# Reading the interface of a minibinder for dynein light chain

The starting design is a 64-residue minibinder that lays one of its β-strands alongside a strand of its target, a dynein light chain from Eimeriidae. All structures and binding effects described here come from computation, and none is an experimental measurement.

Target sequence: MFPDEVQRDEHQALQYTLYKDAKVMIPPDMPDYMLDYAIAKAKDLLEGSTGLDNQAVATALKRDMDEQWQPCWHVTVGQNFASYVVHQKRRFVYFSINKTSFLVYKAQ

Starting binder sequence: MIEVEQLDDRRYRVEANGEVYELERPEGYRAEREEFPDGSLLLLIYREVDGEFRIAAIASFSPQ

Predicted structure:
């Protein structure tokens, strides 16, 4: 059930763009080169180490983003999560690879 | 099996895979719910900053 006060005009069958096998389900607030990097690294982390849990993947991606573009990045990885955020402009993205969702943003 | 219930005008309860999540939209924020063809659910809470809406909370749920 959708609240009547929520404006939802989602007529597209697909609300995402497939980009390098990632589903980008809401418009990214992030430069393309940075988004490309984050997705590529997420794919490498998911494929390169059998048995890494979601926390380990999040830690690795966060450290890499901090190294590339300065602290403080926050990364959440999983199938189900809820998170309150405060993010810088142009430093927020949410994407999925298979059934794993990634929330990546830089705090202020 | 993702079930979402609006508890009142500002609170949402989501049950996904036996886990329970609760999210609150503070007064003055906007909330949007988006359901996708694969059964995924996205709950977004936005706050207005200088005439623009920015995401202030996100809850993401995948079936199975």
């Amino acid at each position: 059930m959708f609240p009547d006060e929520v404006q939802r005009d989602e007529h597209q069958a697909l609300q995402y763009t497939l980009y390098k096998d990632a589903k980008v389900m809401i418009p990214p607030d992030m430069p393309d080169y940075m988004l490309d990097y984050a997705i590529a690294k997420a794919k490498d982390l998911l494929e390169g180490s059998t048995g890494l849990d979601n926390q380990a993947v999040a830690t690795a991606l966060k450290r890499d983003m901090d190294e590339q573009w300065q602290p403080c990045w926050h990364v959440t990885v999983g199938q189900n999560f809820a998170s309150y955020v405060v993010h810088q402009k142009r430093r927020f993205v949410y994407f999925s690879i298979n059934k794993t969702s990634f929330l990546v943003y830089k705090a202020q | 099996m993702i079930e979402v219930e609006q508890l009142d005008d500002r609170r949402y309860r989501v049950e996904a895979n036996g886990e329970v999540y609760e999210l609150e939209r503070p007064e003055g924020y906007r909330a949007e719910r988006e359901e996708f063809p694969d059964g995924s659910l996205l709950l977004l809470i936005y706050r207005e900053v200088d005439g623009e809406f920015r995401i202030a909370a996100i809850a993401s749920f995948s079936p199975q």

The binder's sixth strand uses A56, I58 and S60 to form backbone hydrogen bonds with target V85, S83 and F81, respectively, and binder S62 continues the pairing to target Q79. Binder L23 and A57 rest against target Y84, while binder L42, I55 and I58 meet the surface formed by target F92, Y94 and L103. Binder D38 forms a salt bridge with target K23.

Each variant is made from, and compared with, the parent sequence, meaning the best design so far.

## L23->Q

What happens when a leucine in the binder's third strand becomes glutamine?

Result: The variant is a poorer predicted binder. Binder L23 lies against target Y84, whereas with glutamine the complex cannot be placed reliably. A polar amide may be a poor substitute for a hydrocarbon beside that aromatic ring.

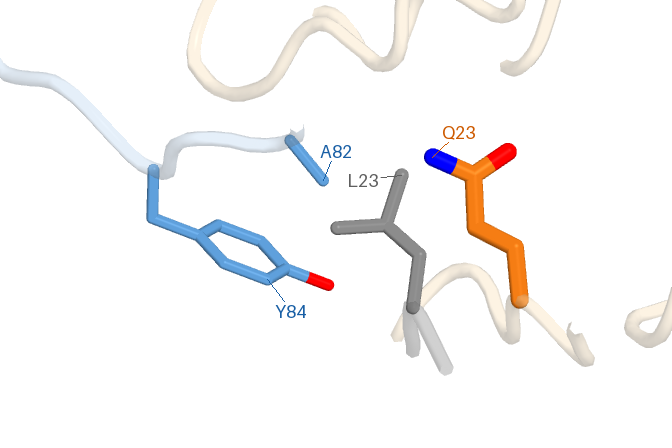
Binder L23->Q near target A82 and Y84, with the old side chain gray, the new one orange and target residues blue. These views use one predicted model apiece and draw its polar contacts as dashes; the text goes by what most predictions agree on, which may be fewer bonds.

## A16->L

How does leucine compare with alanine at position 16, in the binder's second strand?

Result: Leucine comes out behind in the prediction. The alanine only grazes target N80, and the variant has no dependable binding arrangement. So faint a contact explains little, though the larger side chain might disturb the binder's own packing.

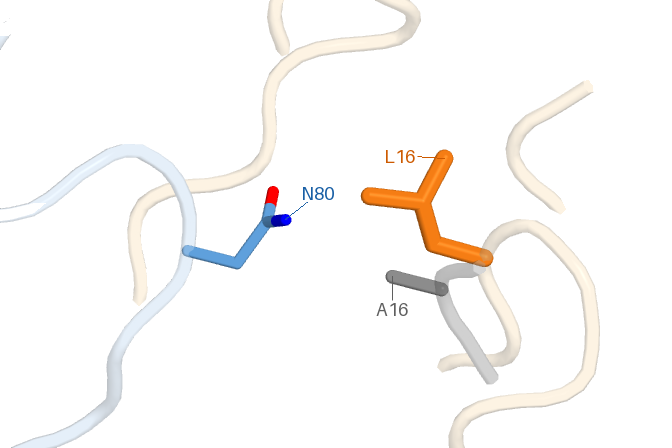
Binder A16->L beside target N80.

## R33->S + E34->A

What follows from shortening two charged residues in the binder's fourth strand?

Result: Predicted binding is essentially unchanged, and the parent sequence stays. Binder position 33 loses its contact with target F2, while position 34, previously without a steady partner, now touches target L14. The binder shifts, bringing its F36 against L14 too and adding a hydrogen bond from its S62 to the backbone of target Q79. Gains and losses may cancel.

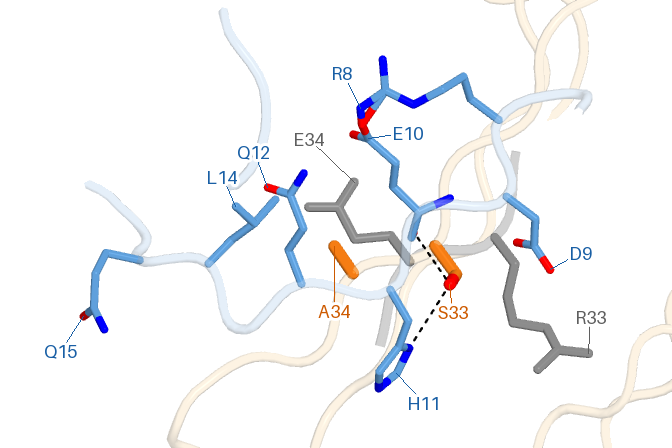
Binder R33->S + E34->A with target R8 through Q12, L14 and Q15.

## A56->L

What does leucine do at position 56, within the binder's pairing strand?

Result: This replacement falls behind in the prediction. Binder A56 makes a backbone hydrogen bond with target V85, but the variant's placement is uncertain. Leucine offers the same backbone groups, so its added bulk is the likelier difficulty.

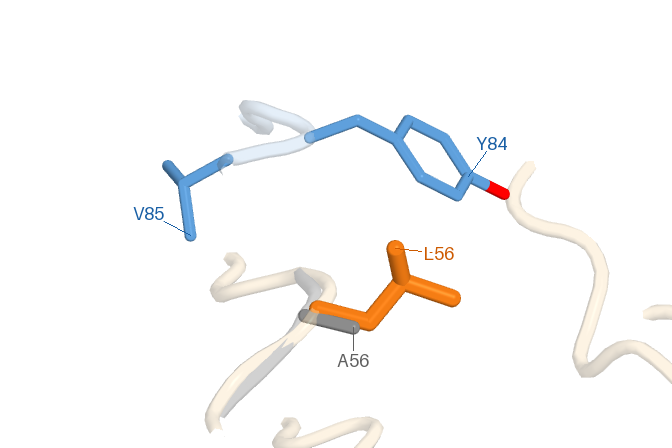
Binder A56->L beside target Y84 and V85.

## A59->I

How does isoleucine fare farther along that strand?

Result: It makes a poorer predicted binder. Binder A59 sits against target A82, and no convincing complex emerges with isoleucine. Although isoleucine generally suits β-strands, its branched side chain may not fit where two alanines meet.

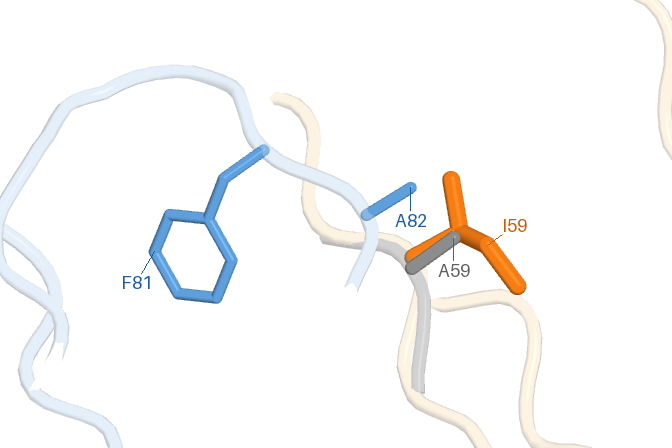
Binder A59->I beside target F81 and A82.

## S62->A

Does the hydroxyl matter at position 62, in the loop after the binder's pairing strand?

Result: The two designs are about level in the prediction, so serine stays. Alanine retains the packing and backbone pairing with target Q79, along with the hydrogen bond from its backbone to target N80. These contacts do not require a hydroxyl.

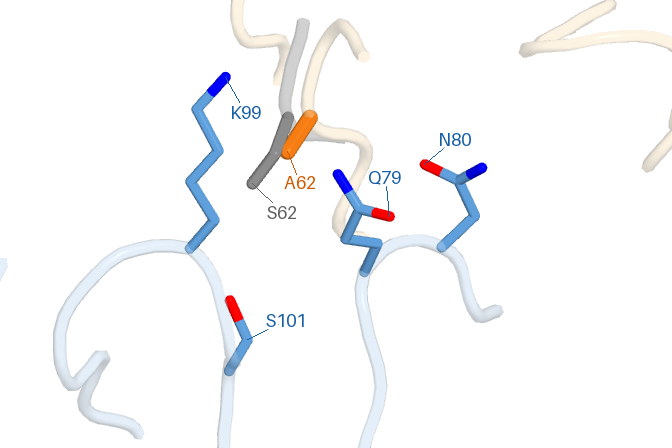
Binder S62->A among target Q79, N80, K99 and S101.

## E52->D + I58->Y

What is the effect of a shorter acid and an aromatic ring in the binder's sixth strand?

Result: The variant comes out far behind in the prediction. In the parent sequence, binder E52 brushes target K89, while binder I58 pairs with target S83 and nestles against target Y94 and L103. The variant cannot be positioned with confidence. Crowding by tyrosine is plausible, but the two replacements cannot be judged separately.

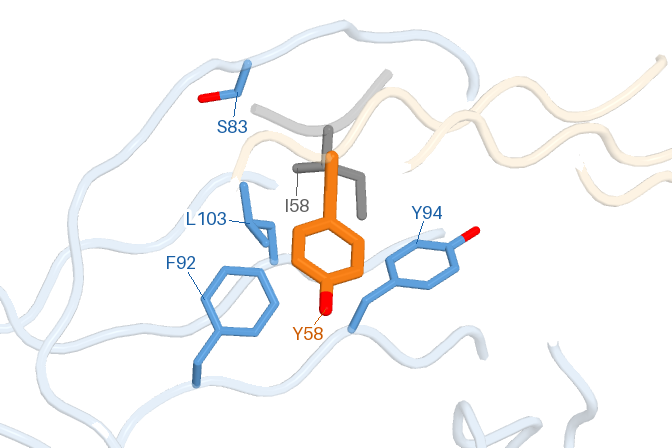
Binder I58->Y with target S83, F92, Y94 and L103.

## E24->D + I58->M

How does methionine at binder position 58 fare together with aspartate in the third strand?

Result: The pair gives a poorer predicted binder. Both positions keep their partners: target Y84 for the backbone of binder 24, and target S83, Y94 and L103 for binder 58. However, the binder shifts. It gains contacts with target N80 and A82, but loses the salt bridge to target K23 and its R54 contacts with target H87. Binder E52 also approaches the like-charged target D29. These changes may explain the decline, without showing which replacement causes it.

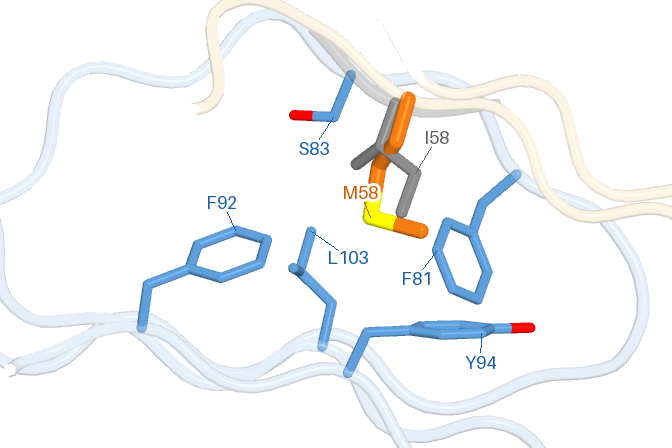
Binder I58->M with target F81, S83, F92, Y94 and L103.

## L23->F

What if binder position 23 carries phenylalanine?

Result: Phenylalanine trails leucine in the prediction. Leucine packs against target Y84, but the aromatic variant yields no trustworthy arrangement. Taken with the glutamine variant, this suggests that the site depends on shape as well as hydrophobicity.

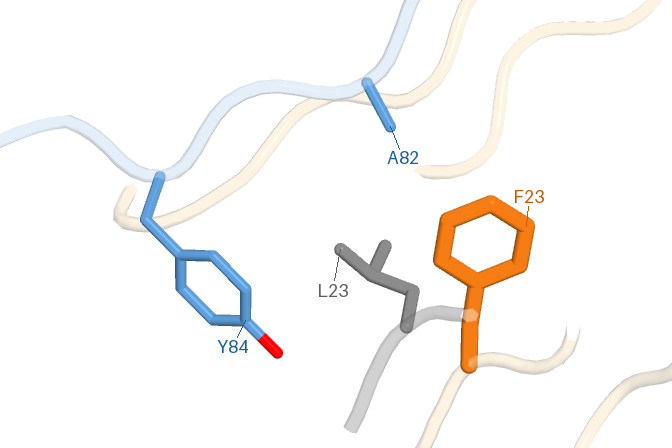
Binder L23->F near target A82 and Y84.

## E32->K

What does reversing a charge at position 32, in the binder's fourth strand, do?

Result: The prediction hardly moves, and the parent sequence is retained. Neither side chain holds a steady target contact. As the binder shifts, its Y21 reaches target A82, and the hydrogen bond to target H87 passes from binder R54 to the backbone of binder I55. Charge at position 32 seems to matter little in this background.

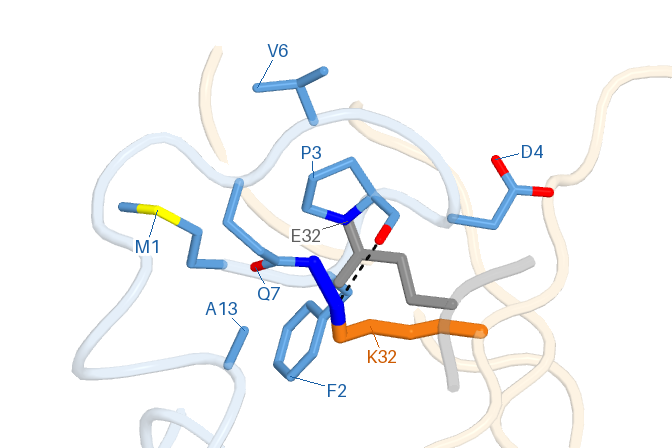
Binder E32->K with target M1 through D4, V6, Q7 and A13.

## R33->S + I55->V

How does serine at binder position 33 combine with valine in the pairing strand?

Result: This variant comes out ahead in the prediction and becomes the parent sequence. Binder V55 preserves isoleucine's contact with target F92 and adds a hydrogen bond from its backbone to target H87, which binder R54 releases. Binder S33 gives up target F2 and just reaches target L14, while binder Y21 gains target A82. The smaller valine may let the strand settle more comfortably, but neither replacement is tested alone, so the credit belongs to the pair.

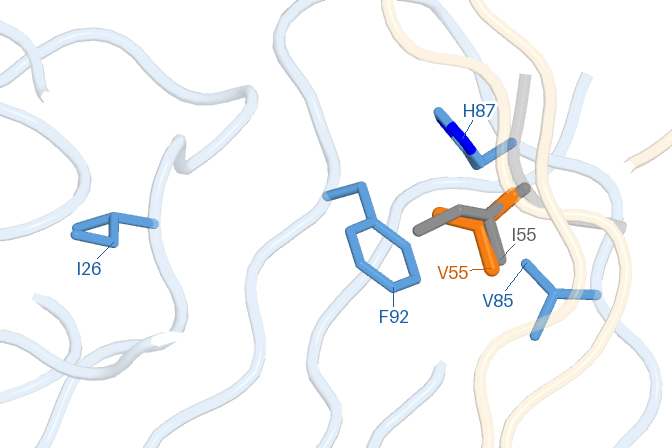
Binder I55->V among target I26, V85, H87 and F92.

## E52->N + A57->K

What happens when the binder's sixth strand loses an acid and gains a lysine?

Result: The variant is a much poorer predicted binder, and where it sits is unclear. Beforehand, binder E52 only skims target K89 and binder A57 lies against target Y84. A long, charged lysine may fit badly beside that ring, though removing the acid near K89 could also contribute.

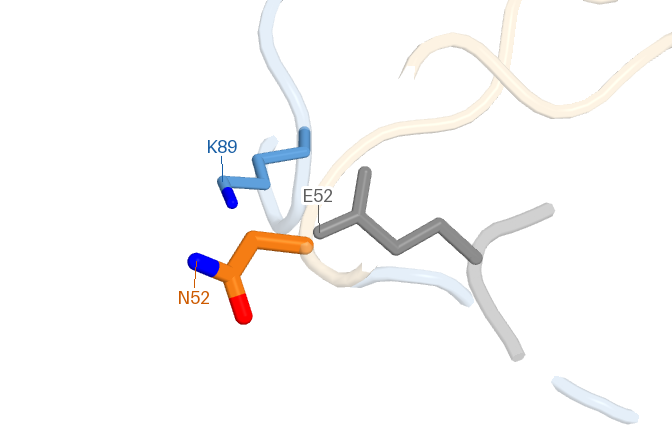
Binder E52->N near target K89, with the variant laid onto the earlier design's pose.

## Y46->A

What comes of removing the aromatic ring at position 46, in the binder's fifth strand?

Result: Alanine comes out behind in the prediction. The tyrosine's light touch on target R8 disappears, while binder V55 gains a contact with target V85. These small changes do not readily explain the outcome. The ring may help support the binder's own sheet.

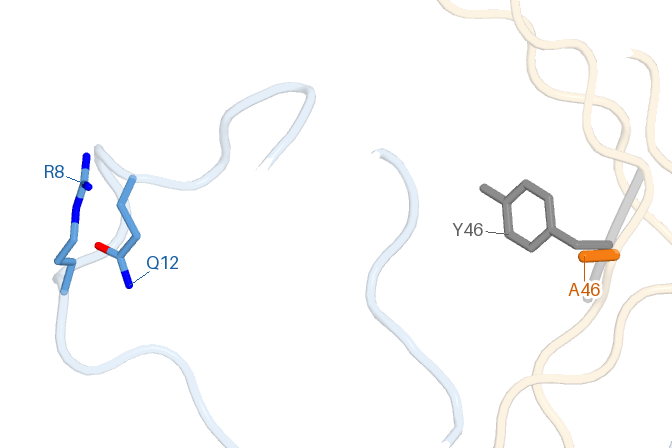
Binder Y46->A near target R8 and Q12.

## D38->E + L42->I

How do two conservative replacements, in a binder loop and the fifth strand, affect binding?

Result: Together they make a poorer predicted binder. Binder E38 keeps the salt bridge to target K23. Binder L42 reaches target L14, M25 and Y94, but isoleucine retains only Y94, although binder V55 picks up target V85. Branching nearer the backbone may reduce the reach of position 42, though the longer acid could share responsibility.

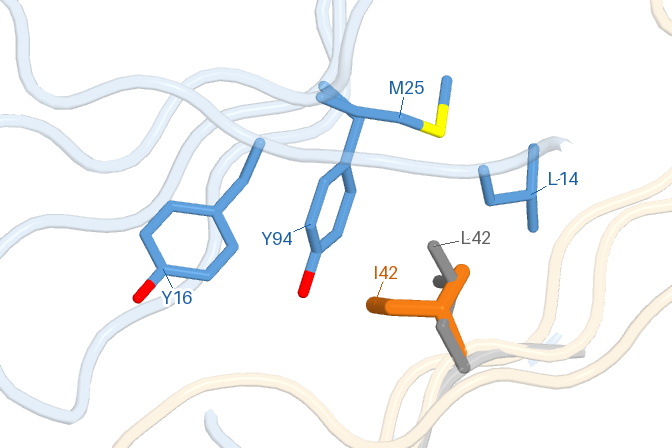
Binder L42->I with target L14, Y16, M25 and Y94.

## I58->L

What difference does exchanging isoleucine for its isomer make at binder position 58?

Result: Leucine gives a better predicted binder and is carried forward. It keeps the backbone bond to target S83 and the contact with target L103, while trading target Y94 for F81. Binder E19 and Y21 also come against target N80, with Y21 hydrogen-bonding to its backbone. Since size and hydrophobicity barely change, the benefit probably comes from shape.

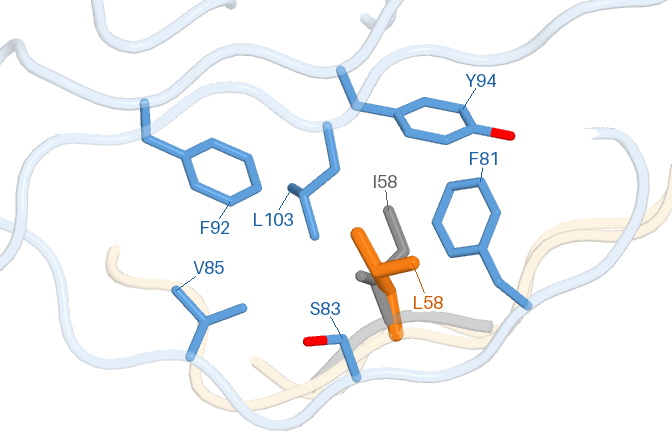
Binder I58->L among target F81, S83, V85, F92, Y94 and L103.

## E34->A

How does alanine at binder position 34 perform in the present parent sequence?

Result: It comes out ahead in the prediction and joins the parent sequence. Alanine forfeits glutamate's hydrogen bond to target Q12 but stays against target L14. Binder E32 now hydrogen-bonds to the backbone of target A13 and L14, and binder P37 meets target Y16. Contacts from binder E52, L58 and F61 to target K89, L103 and N80, respectively, are lost.

The smaller side chain may let the target's loop approach the fourth strand more closely. R33->S + E34->A makes no clear difference in the starting design, so the benefit appears to depend on the surrounding sequence.

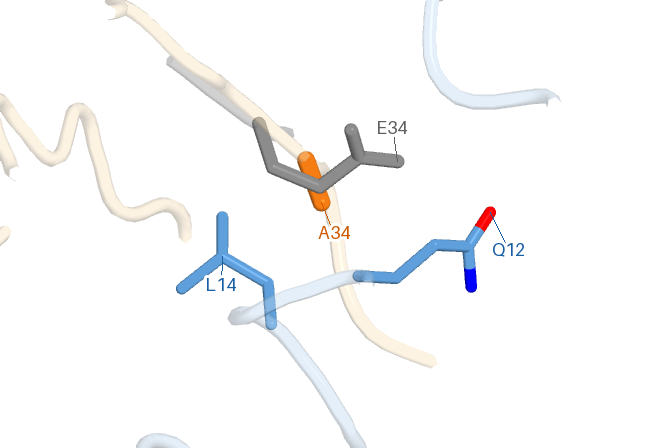
Binder E34->A beside target Q12 and L14.

## E48->F

What does phenylalanine do in place of glutamate 48, in the binder's fifth strand?

Result: The variant falls far behind in the prediction. Neither residue has a steady target partner, yet binder E32 and Y46 lose interactions with target A13, and binder L42 leaves target I26. The effect seems indirect, and the contacts do not establish its cause.

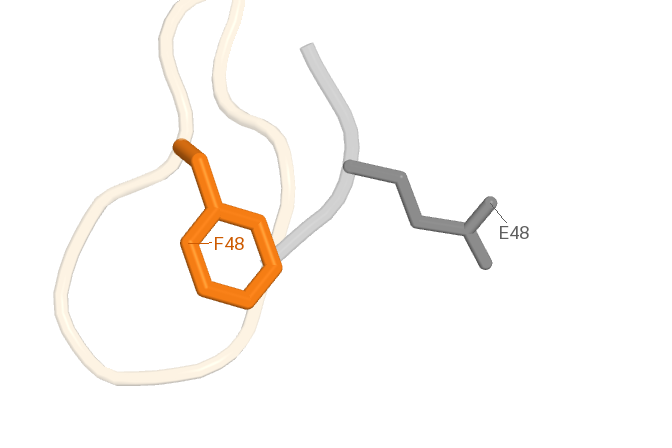
Binder E48->F, with the old binder laid onto the new pose and no target residue near enough to draw.

## E35->R

What follows from a charge reversal at position 35, in the binder's fourth strand?

Result: Arginine makes a much poorer predicted binder. Position 35 has no lasting target contact before or after. Elsewhere, binder E19 loses target N80, and binder Y21 loses its hydrogen bonds to the backbone of target N80 and F81. Binder L42, V55 and F61 gain contacts with target M25, V85 and N80, respectively. Why this replacement costs so much is unclear from the contacts.

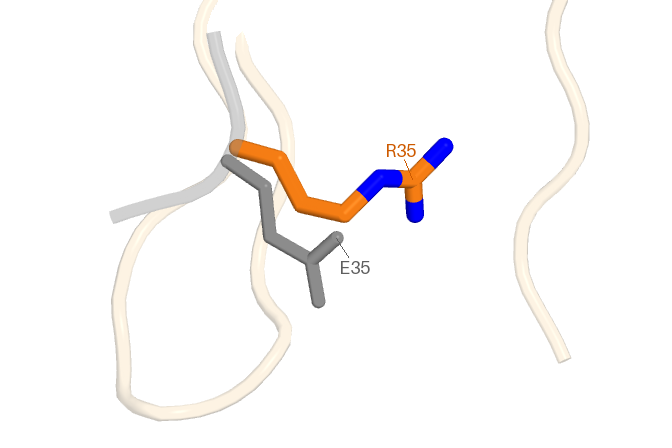
Binder E35->R, with no target residue near enough to draw.

## The resulting design

The best design carries R33->S + E34->A + I55->V + I58->L. It is a far better predicted binder than the starting design, and its interface is modelled with confidence.

Final binder sequence: MIEVEQLDDRRYRVEANGEVYELERPEGYRAESAEFPDGSLLLLIYREVDGEFRVAALASFSPQ

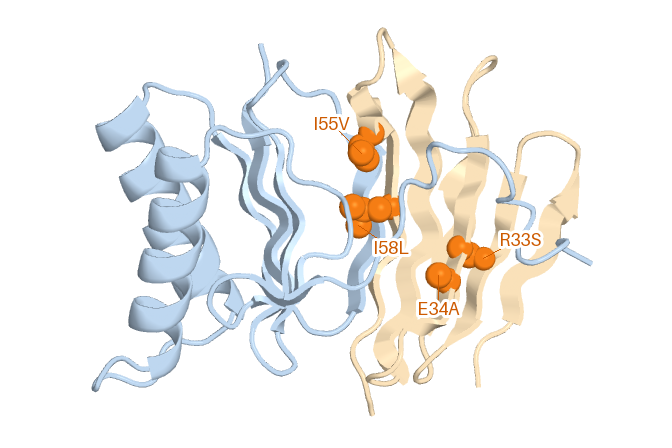
The whole final complex, with the target pale blue, the binder pale orange and side chains that differ from the start shown as orange spheres.

## What this target wants from a binder

The predictions favor a strand that pairs with target Q79, F81, S83 and V85 through the backbone of binder positions 62, 60, 58 and 56. Alanine is preferred to the larger residues tried at binder 56 and 59, and probably at 57. Leucine suits binder 58, which ends up against target F81 and Y94, and binder 23, beside target Y84. The favored design also places V55 against target F92 and S60 within hydrogen-bonding reach of target Y94 and S101, while position 62 tolerates serine or alanine in the starting design.

Beyond that strand, the predictions favor hydrophobic coverage of target L14, Y16, M25 and I26, shared among binder A34, F36, L42 and L44. In the final model, binder E32 and Y21 hydrogen-bond to the target's backbone, and the acidic D38 meets target K23.

The predictions argue against adding bulk along the pairing strand, putting glutamine or phenylalanine at binder 23, or enlarging binder A16 to leucine. They also favor keeping binder E35, Y46 and E48, a reminder that a residue with little or no contact at the interface can still matter to predicted binding.